Engineer: What surface does this nanobody cover on its target, a RelE/ParE family toxin from Flavobacteriaceae? Here are the starting sequences.

Target: MEINFTTSANISFEDEIEFILRKWNLDEVEKFMNLVDDFVNNLSKNPYLGKKSNKRAIRVFVISKQTTVIYKVFDDINRIDVLYFWNNKRNPKDLKKYII

Nanobody: QVQLQESGGGLVAAGGSLRLSCAASGNIFNILMTGWYRQAPGKERELVASIFSAGVTVYADSVKGRFTISRDNAKNTVYLAMASLKPEDTAVYYCAARHWWLNRENASGRFGYQYWGQGTQVTVSS

Folding the sequences together gives this model.
């Protein structure tokens, strides 16, 4: 299944990179990148890897203590859109536009 | 398939400055990051700096404060501005890039870079 990364996913991913650089170091960025790479590889094999949300076709997957990925499955065109890399320490109220 | 072409290498005196360029062509859409690596004779290739598609940058500790990575999206070109150069900066400098998806066949370096340029020699004389 084809995986597409939206503009919001790109920006939020790099926000997570900046957060890790600020709090830790480059070694921790490398570890995070490996987790994301593992997620992307597994998602291509199993689009339903993440948990269902209240919003149709939207799924969430916790990739680390810091970060949850939000994605949408388009079964009819065999495509997945990764929508957002959510920072788990943010106010959950701000998550609603992605999952409700 | 992405092709990377480095330029801007050369001989420079210690304390001097140099700017490397890396022009990308081919399937350049969906590139997650571009970076610079260097390899001195008898040493392993090491990360110098990388820039992500939305602009976040990372640097090796050895070059922080002296080197700056930047990008011109209109030219599909990534630059490495090198200042306060030292003899220990002498190396072949390689441009590298990767997509969001990892192709493990050709992936190398800390961040799984898939495409590599031919290298450009930087020599810093004392």
């Amino acid at each position: 299944m084809e995986i597409n990364f939206t503009t919001s996913a790109n920006i939020s991913f790099e926000d997570e990179i900046e957060f890790i650089l600020r709090k830790w170091n480059l070694d921790e960025v490398e570890k995070f990148m490996n987790l994301v790479d593992d997620f992307v590889n597994n998602l291509s094999k199993n689009p339903y890897l993440g948990k269902k949300s209240n919003k149709r076709a939207i799924r969430v997957f916790v990739i680390s203590k810091q970060t949850t990925v939000i994605y949408k499955v388009f079964d009819d065109i065999n495509r997945i859109d990764v929508l957002y890399f959510w920072n788990n320490k943010r106010n959950p109220k701000d998550l609603k536009k992605y999952i409700i | 398939q992405v092709q990377l072409q480095e330029s801007g290498g050369g001989l420079v005196a210690a304390g001097g400055s140099l700017r490397l360029s890396c022009a990308a062509s081919g399937n350049i859409f969906n590139i997650l990051m571009t970076g610079w690596y260097r390899q001195a004779p008898g040493k392993e290739r090491e990360l110098v700096a990388s820039i992500f598609s939305a602009g976040v940058t990372v640097y090796a500790d050895s070059v922080k404060g002296r080197f700056t990575i930047s990008r011109d999206n209109a030219k599909n070109t990534v630059y490495l501005a090198m200042a306060s150069l030292k003899p220990e900066d002498t190396a072949v400098y390689y441009c590298a890039a990767r997509h969001w998806w990892l192709n493990r066949e050709n992936a190398s370096g800390r961040f799984g870079y898939q495409y590599w340029g031919q290298g450009t020699q930087v020599t810093v004389s004392s």

Analyst: It covers a mostly helical face where hydrophobic side chains lie among acidic ones, plus a little adjoining strand. All structures and binding effects here are computed, not measured. Numbering is sequential along each chain, not an antibody scheme.

Engineer: In the first trial, how does V56I+R104V compare with the starting binder?

Analyst: It probably underperforms. In CDR2, I56 still touches the target's E14 and E18 but loses the backbone hydrogen bond to E14. In CDR3, V104 cannot replace arginine's salt bridge to the target's D38. Either loss could matter.

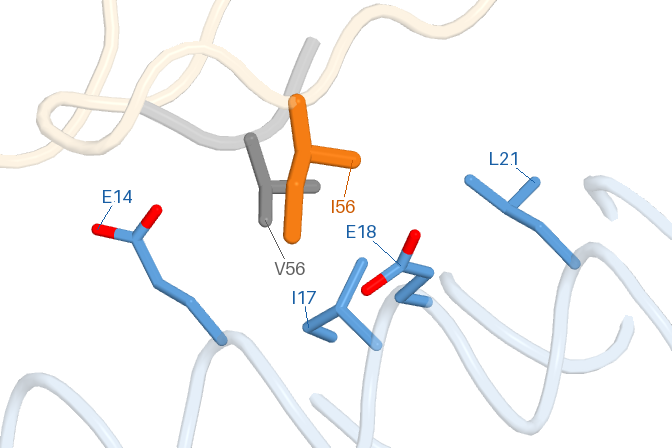
V56I beside the target's E14, I17, E18 and L21, with the old side chain gray, the new one orange and target residues blue. Each close-up shows one of several predicted models, with close polar atoms joined by dashes; only those that persist from model to model count as bonds in the text.

Engineer: How would binding shift with V56P+F111R?

Analyst: It would likely weaken sharply, and no reliable pose emerges. Proline lacks the backbone NH that could bond to the target's E14, while arginine puts a charge where CDR3's F111 lies against the target's L26, V29, E30 and M33.

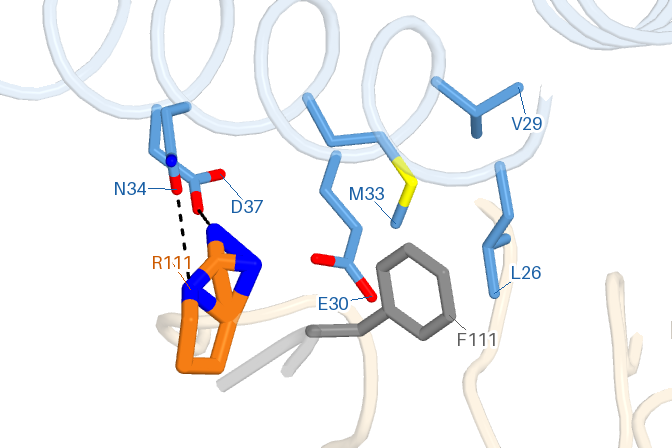
F111R near the target's L26, V29, E30 and M33.

Engineer: Does F29D+A54V+V56L sacrifice binding strength?

Analyst: No, predicted strength improves, making this the incumbent. V54 adds the target's N10 and I11 to its contacts, L56 adds I17, and both keep their backbone bonds to E14. Broader CDR2 packing plausibly helps; binder position 29 has no stable contact before or after.

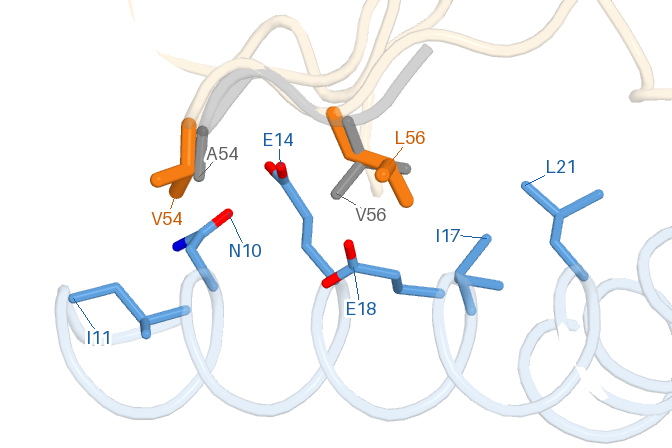
V56L and A54V by the target's N10, I11, E14, I17 and E18.

Engineer: How does L32V+L56E measure up to the incumbent?

Analyst: It probably falls far short. In CDR1, V32 still meets the target's F13, but E56 loses the E14 bond and sits near the target's E18, suggesting charge repulsion. The binder's F52 also slips off F13 and E14.

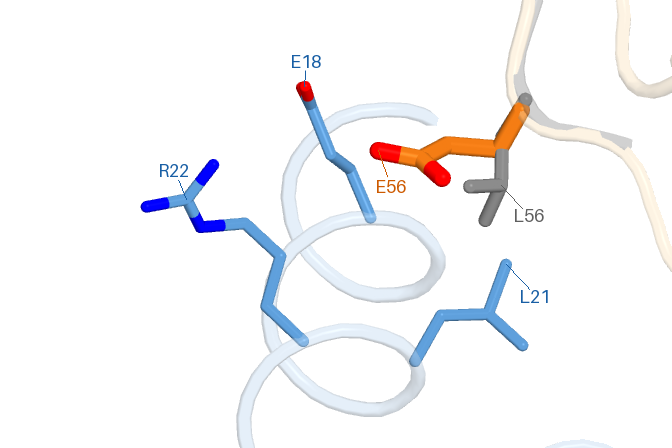
L56E near the target's E18, L21 and R22, with the old binder laid onto the new pose.

Engineer: What would V58T+F111D do to binding?

Analyst: It would likely weaken greatly, with no dependable pose. V58 covers the target's L21 and L26, and F111 the neighbouring hydrophobic patch. Both become more polar, and aspartate might also repel the target's E30.

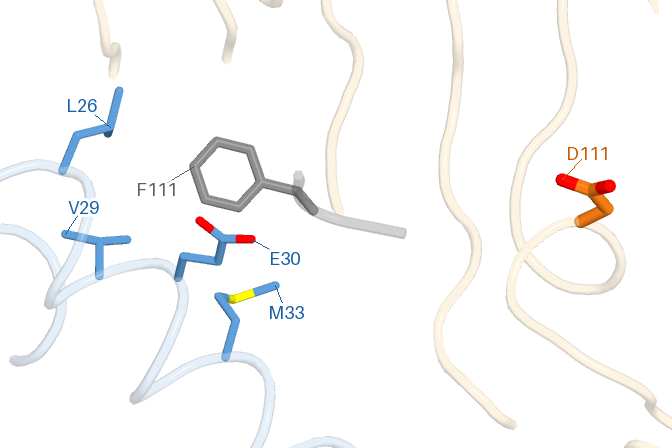
F111D laid onto the earlier pose, near the target's L26, V29, E30 and M33.

Engineer: Does F52L+V54E+L56W+V58L cost binding strength?

Analyst: Yes, predicted strength is sacrificed. L52 and E54 keep their predecessors' partners, and W56 gains the target's L21 as L58 loses it. So little changes that the contacts don't explain the drop.

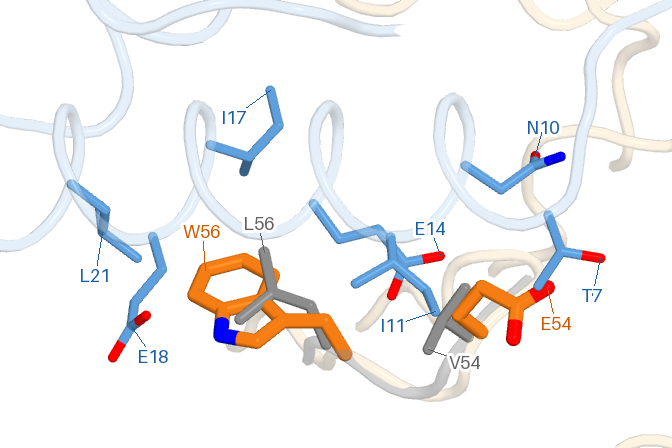
L56W and V54E along the target's N10, I11, E14, I17, E18 and L21.

Engineer: How does L32M+F52Y+F111Y compare?

Analyst: It probably trails the incumbent badly, and its placement is uncertain. L32 and F52 share the target's F13, while F111 covers V29 and M33. Tyrosine hydroxyls may suit such greasy surroundings poorly, but no replacement is isolated.

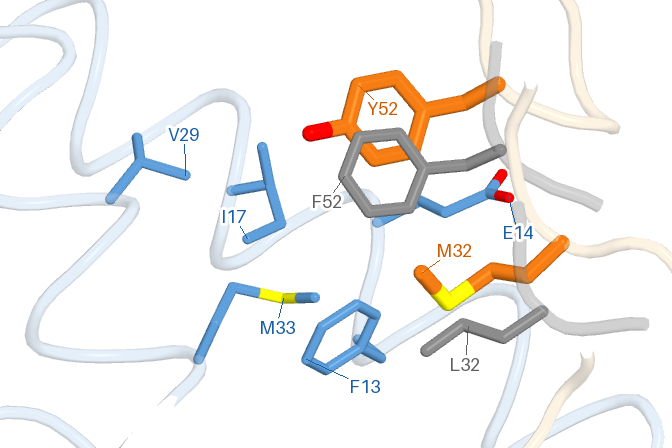
F52Y and L32M near the target's F13, E14, I17 and M33.

Engineer: How would binding respond to L56A+W100K+N103G+R110L?

Analyst: It would likely weaken. CDR3's W100 rests on the target's F5, N10, F13 and F85 and hydrogen-bonds to N10, whereas lysine only grazes N10. L110 loses salt bridges to the target's D27 and E30, and A56 loses I17. Binder position 103 makes no lasting contact.

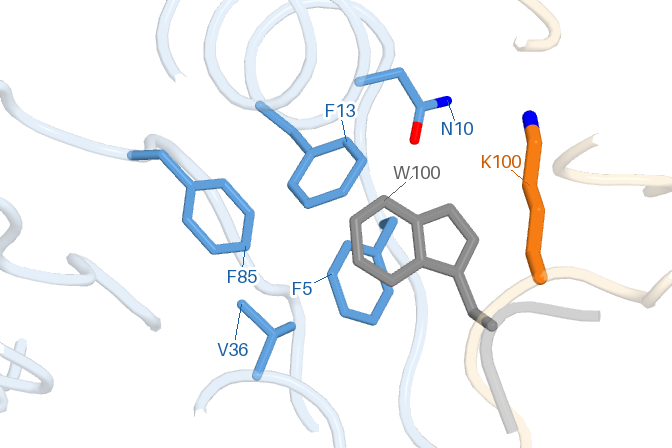
W100K near the target's F5, N10, F13 and F85.

Engineer: Is strength given up with V58I+W101I?

Analyst: No, it is predicted to improve, and both are carried forward. I58 keeps the target's L21 and L26, while I101 keeps I3 and trades polar S44 for F5. A better hydrophobic fit at either position could account for it.

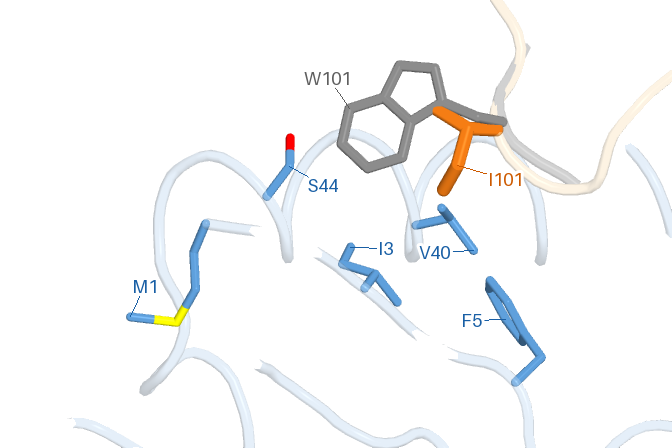
W101I among the target's I3, F5, V40 and S44.

Engineer: How does W100V+R110S fare against the new incumbent?

Analyst: It probably underperforms. Of tryptophan's partners, V100 retains only the target's F5, presumably being too small to span the aromatic cluster. S110 also gives up both salt bridges and just brushes the target's E30.

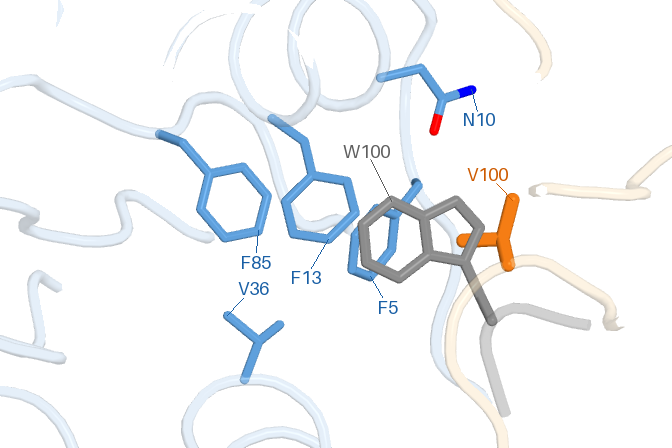
W100V near the target's F5, N10, F13 and F85.

Engineer: Where would V54I+G55N+L56W+I58V take binding?

Analyst: It would likely fall steeply, with no trustworthy pose. The incumbent's residues 54 to 56 all make backbone bonds to the target's E14. Losing glycine's flexibility while enlarging both neighbours might distort that loop.

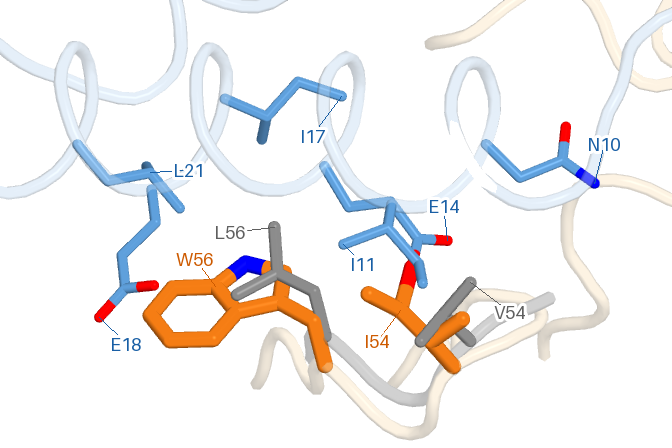
L56W and V54I near the target's I11, E14, I17 and E18.

Engineer: Does R110Y+F111L sacrifice strength?

Analyst: No, predicted strength is about preserved, so the incumbent stays. Y110 exchanges salt bridges for hydrogen bonds to the target's D27 and L26 backbone. L111 loses the target's L26, V29 and M33 but gains a backbone bond to E30. The new bonds may offset the losses.

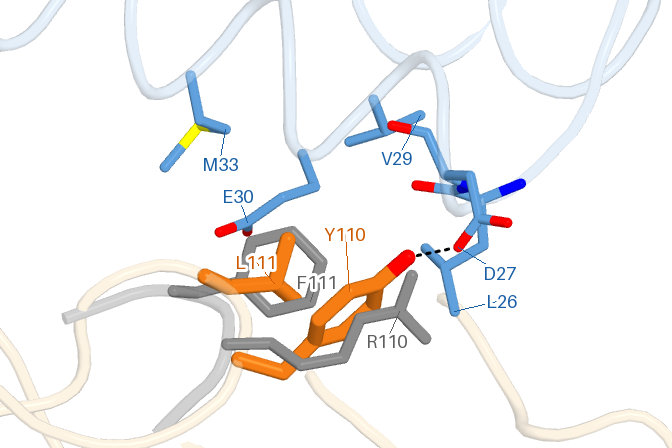
R110Y and F111L by the target's L26, D27, V29, E30 and M33.

Engineer: How does S53A+I101Q+S108E compare?

Analyst: It probably matches the incumbent, which stays. A53 loses serine's side-chain bonds to the target's N10 and E14 but keeps the backbone bond, suggesting the hydroxyl is dispensable here. Q101 trades the target's F5 for V40, and binder position 108 remains without a steady partner.

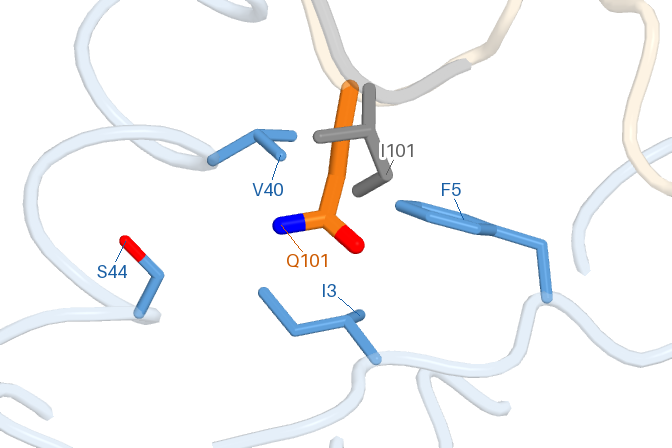
I101Q among the target's I3, F5, V40 and S44.

Engineer: How would binding shift with L32G+V54Y?

Analyst: It would likely weaken severely. Y54 reaches the target's T7, but G32 leaves F13. The binder's S53 loses its side-chain bonds and W100 loses the target's F5, so the disturbance seems to spread.

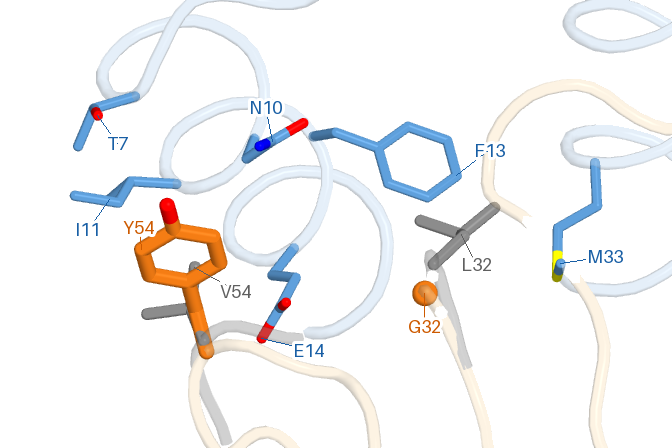
V54Y and L32G near the target's T7, N10, F13 and E14.

Engineer: Does L56T+L102P+S108E+R110N cost strength?

Analyst: No, predicted strength improves, and this becomes the incumbent. T56 gives up the target's I17 but adds hydrogen bonds to E14 and E18, a hydroxyl suiting those carboxylates. P102 settles against the target's D37 and V40, where leucine only skims D37. These gains may outweigh N110's lost salt bridges; E108 has no steady contact.

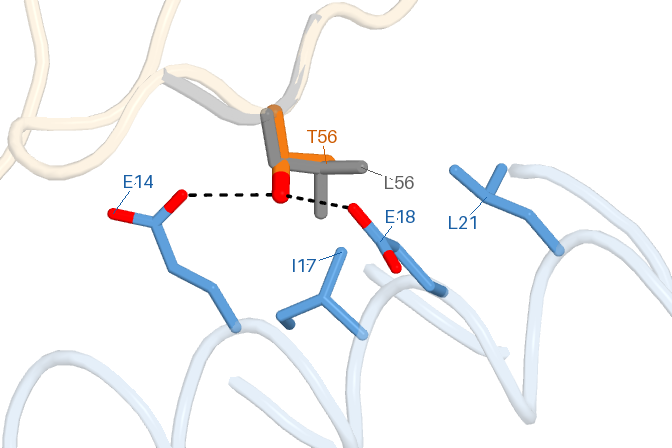
L56T beside the target's E14, I17, E18 and L21.

Engineer: How does V54A+G55R+I101M+F111I measure up?

Analyst: It probably underperforms the incumbent. R55 gains salt bridges to the target's D15 and E18, and M101 firms up a faint contact with V40. However, A54 loses the target's N10 and I111 keeps only M33, so lost packing may outweigh the new charge pairs.

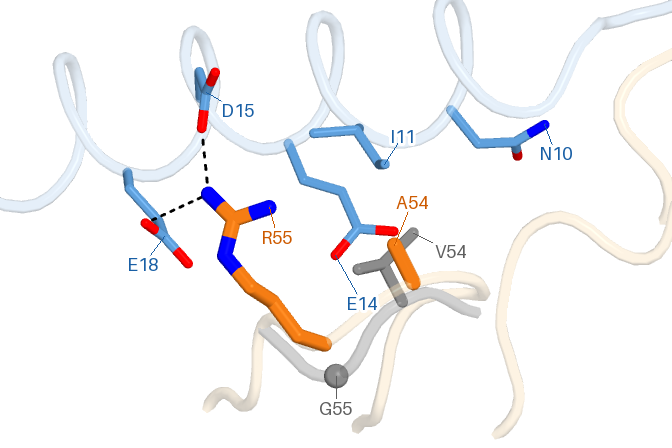
V54A and G55R by the target's N10, I11, E14, D15 and E18.

Engineer: What would L32I+R98F do?

Analyst: Binding would likely weaken drastically, with no credible pose. Phenylalanine cannot make R98's salt bridge to the target's D37, and isoleucine's branching may fit differently against F13. Their effects cannot be separated.

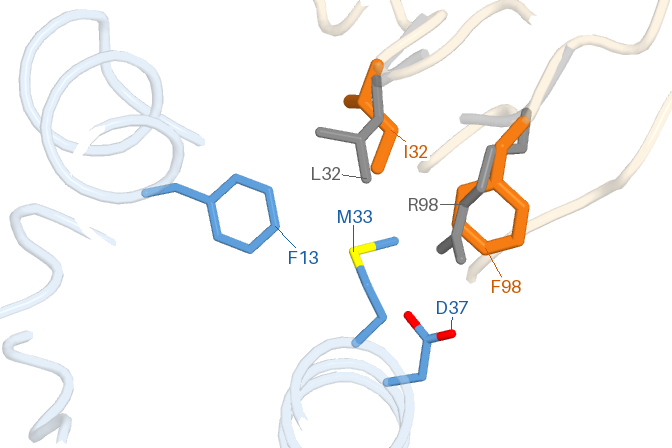
R98F and L32I laid onto the earlier pose, near the target's F13, M33 and D37.

Engineer: Which design is best overall?

Analyst: The one carrying F29D+A54V+V56T+V58I+W101I+L102P+S108E+R110N. It has a confidently modelled interface and is predicted to bind far better than the start.

Final nanobody: QVQLQESGGGLVAAGGSLRLSCAASGNIDNILMTGWYRQAPGKERELVASIFSVGTTIYADSVKGRFTISRDNAKNTVYLAMASLKPEDTAVYYCAARHWIPNRENAEGNFGYQYWGQGTQVTVSS

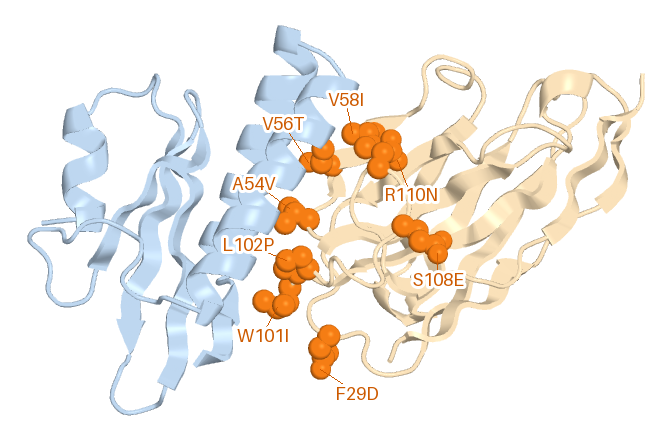
The final complex, target pale blue and binder pale orange, with side chains that differ from the start as orange spheres.

Engineer: What does this target want from a binder?

Analyst: The predictions favor a CDR2 backbone, positions 53 to 56, that hydrogen-bonds to the target's E14, with valine at 54 and threonine at 56 bonding to E18 as well. They favor hydrophobic cover: the binder's L32 and F52 on the target's F13, W100 on its aromatic cluster, I58 on L21 and L26, F111 on L26, V29 and M33, and P102 on V40. The binder's R98 and R104 pair with the target's D37 and D38, while binder positions 53, 101 and 110 accept some variety.

Every trial combines replacements, so individual credit is inferred. Still, the predictions argue against replacing the binder's L32, losing its tryptophan at 100 or arginine at 98, putting proline or an acid at 56, or placing a charge at 111.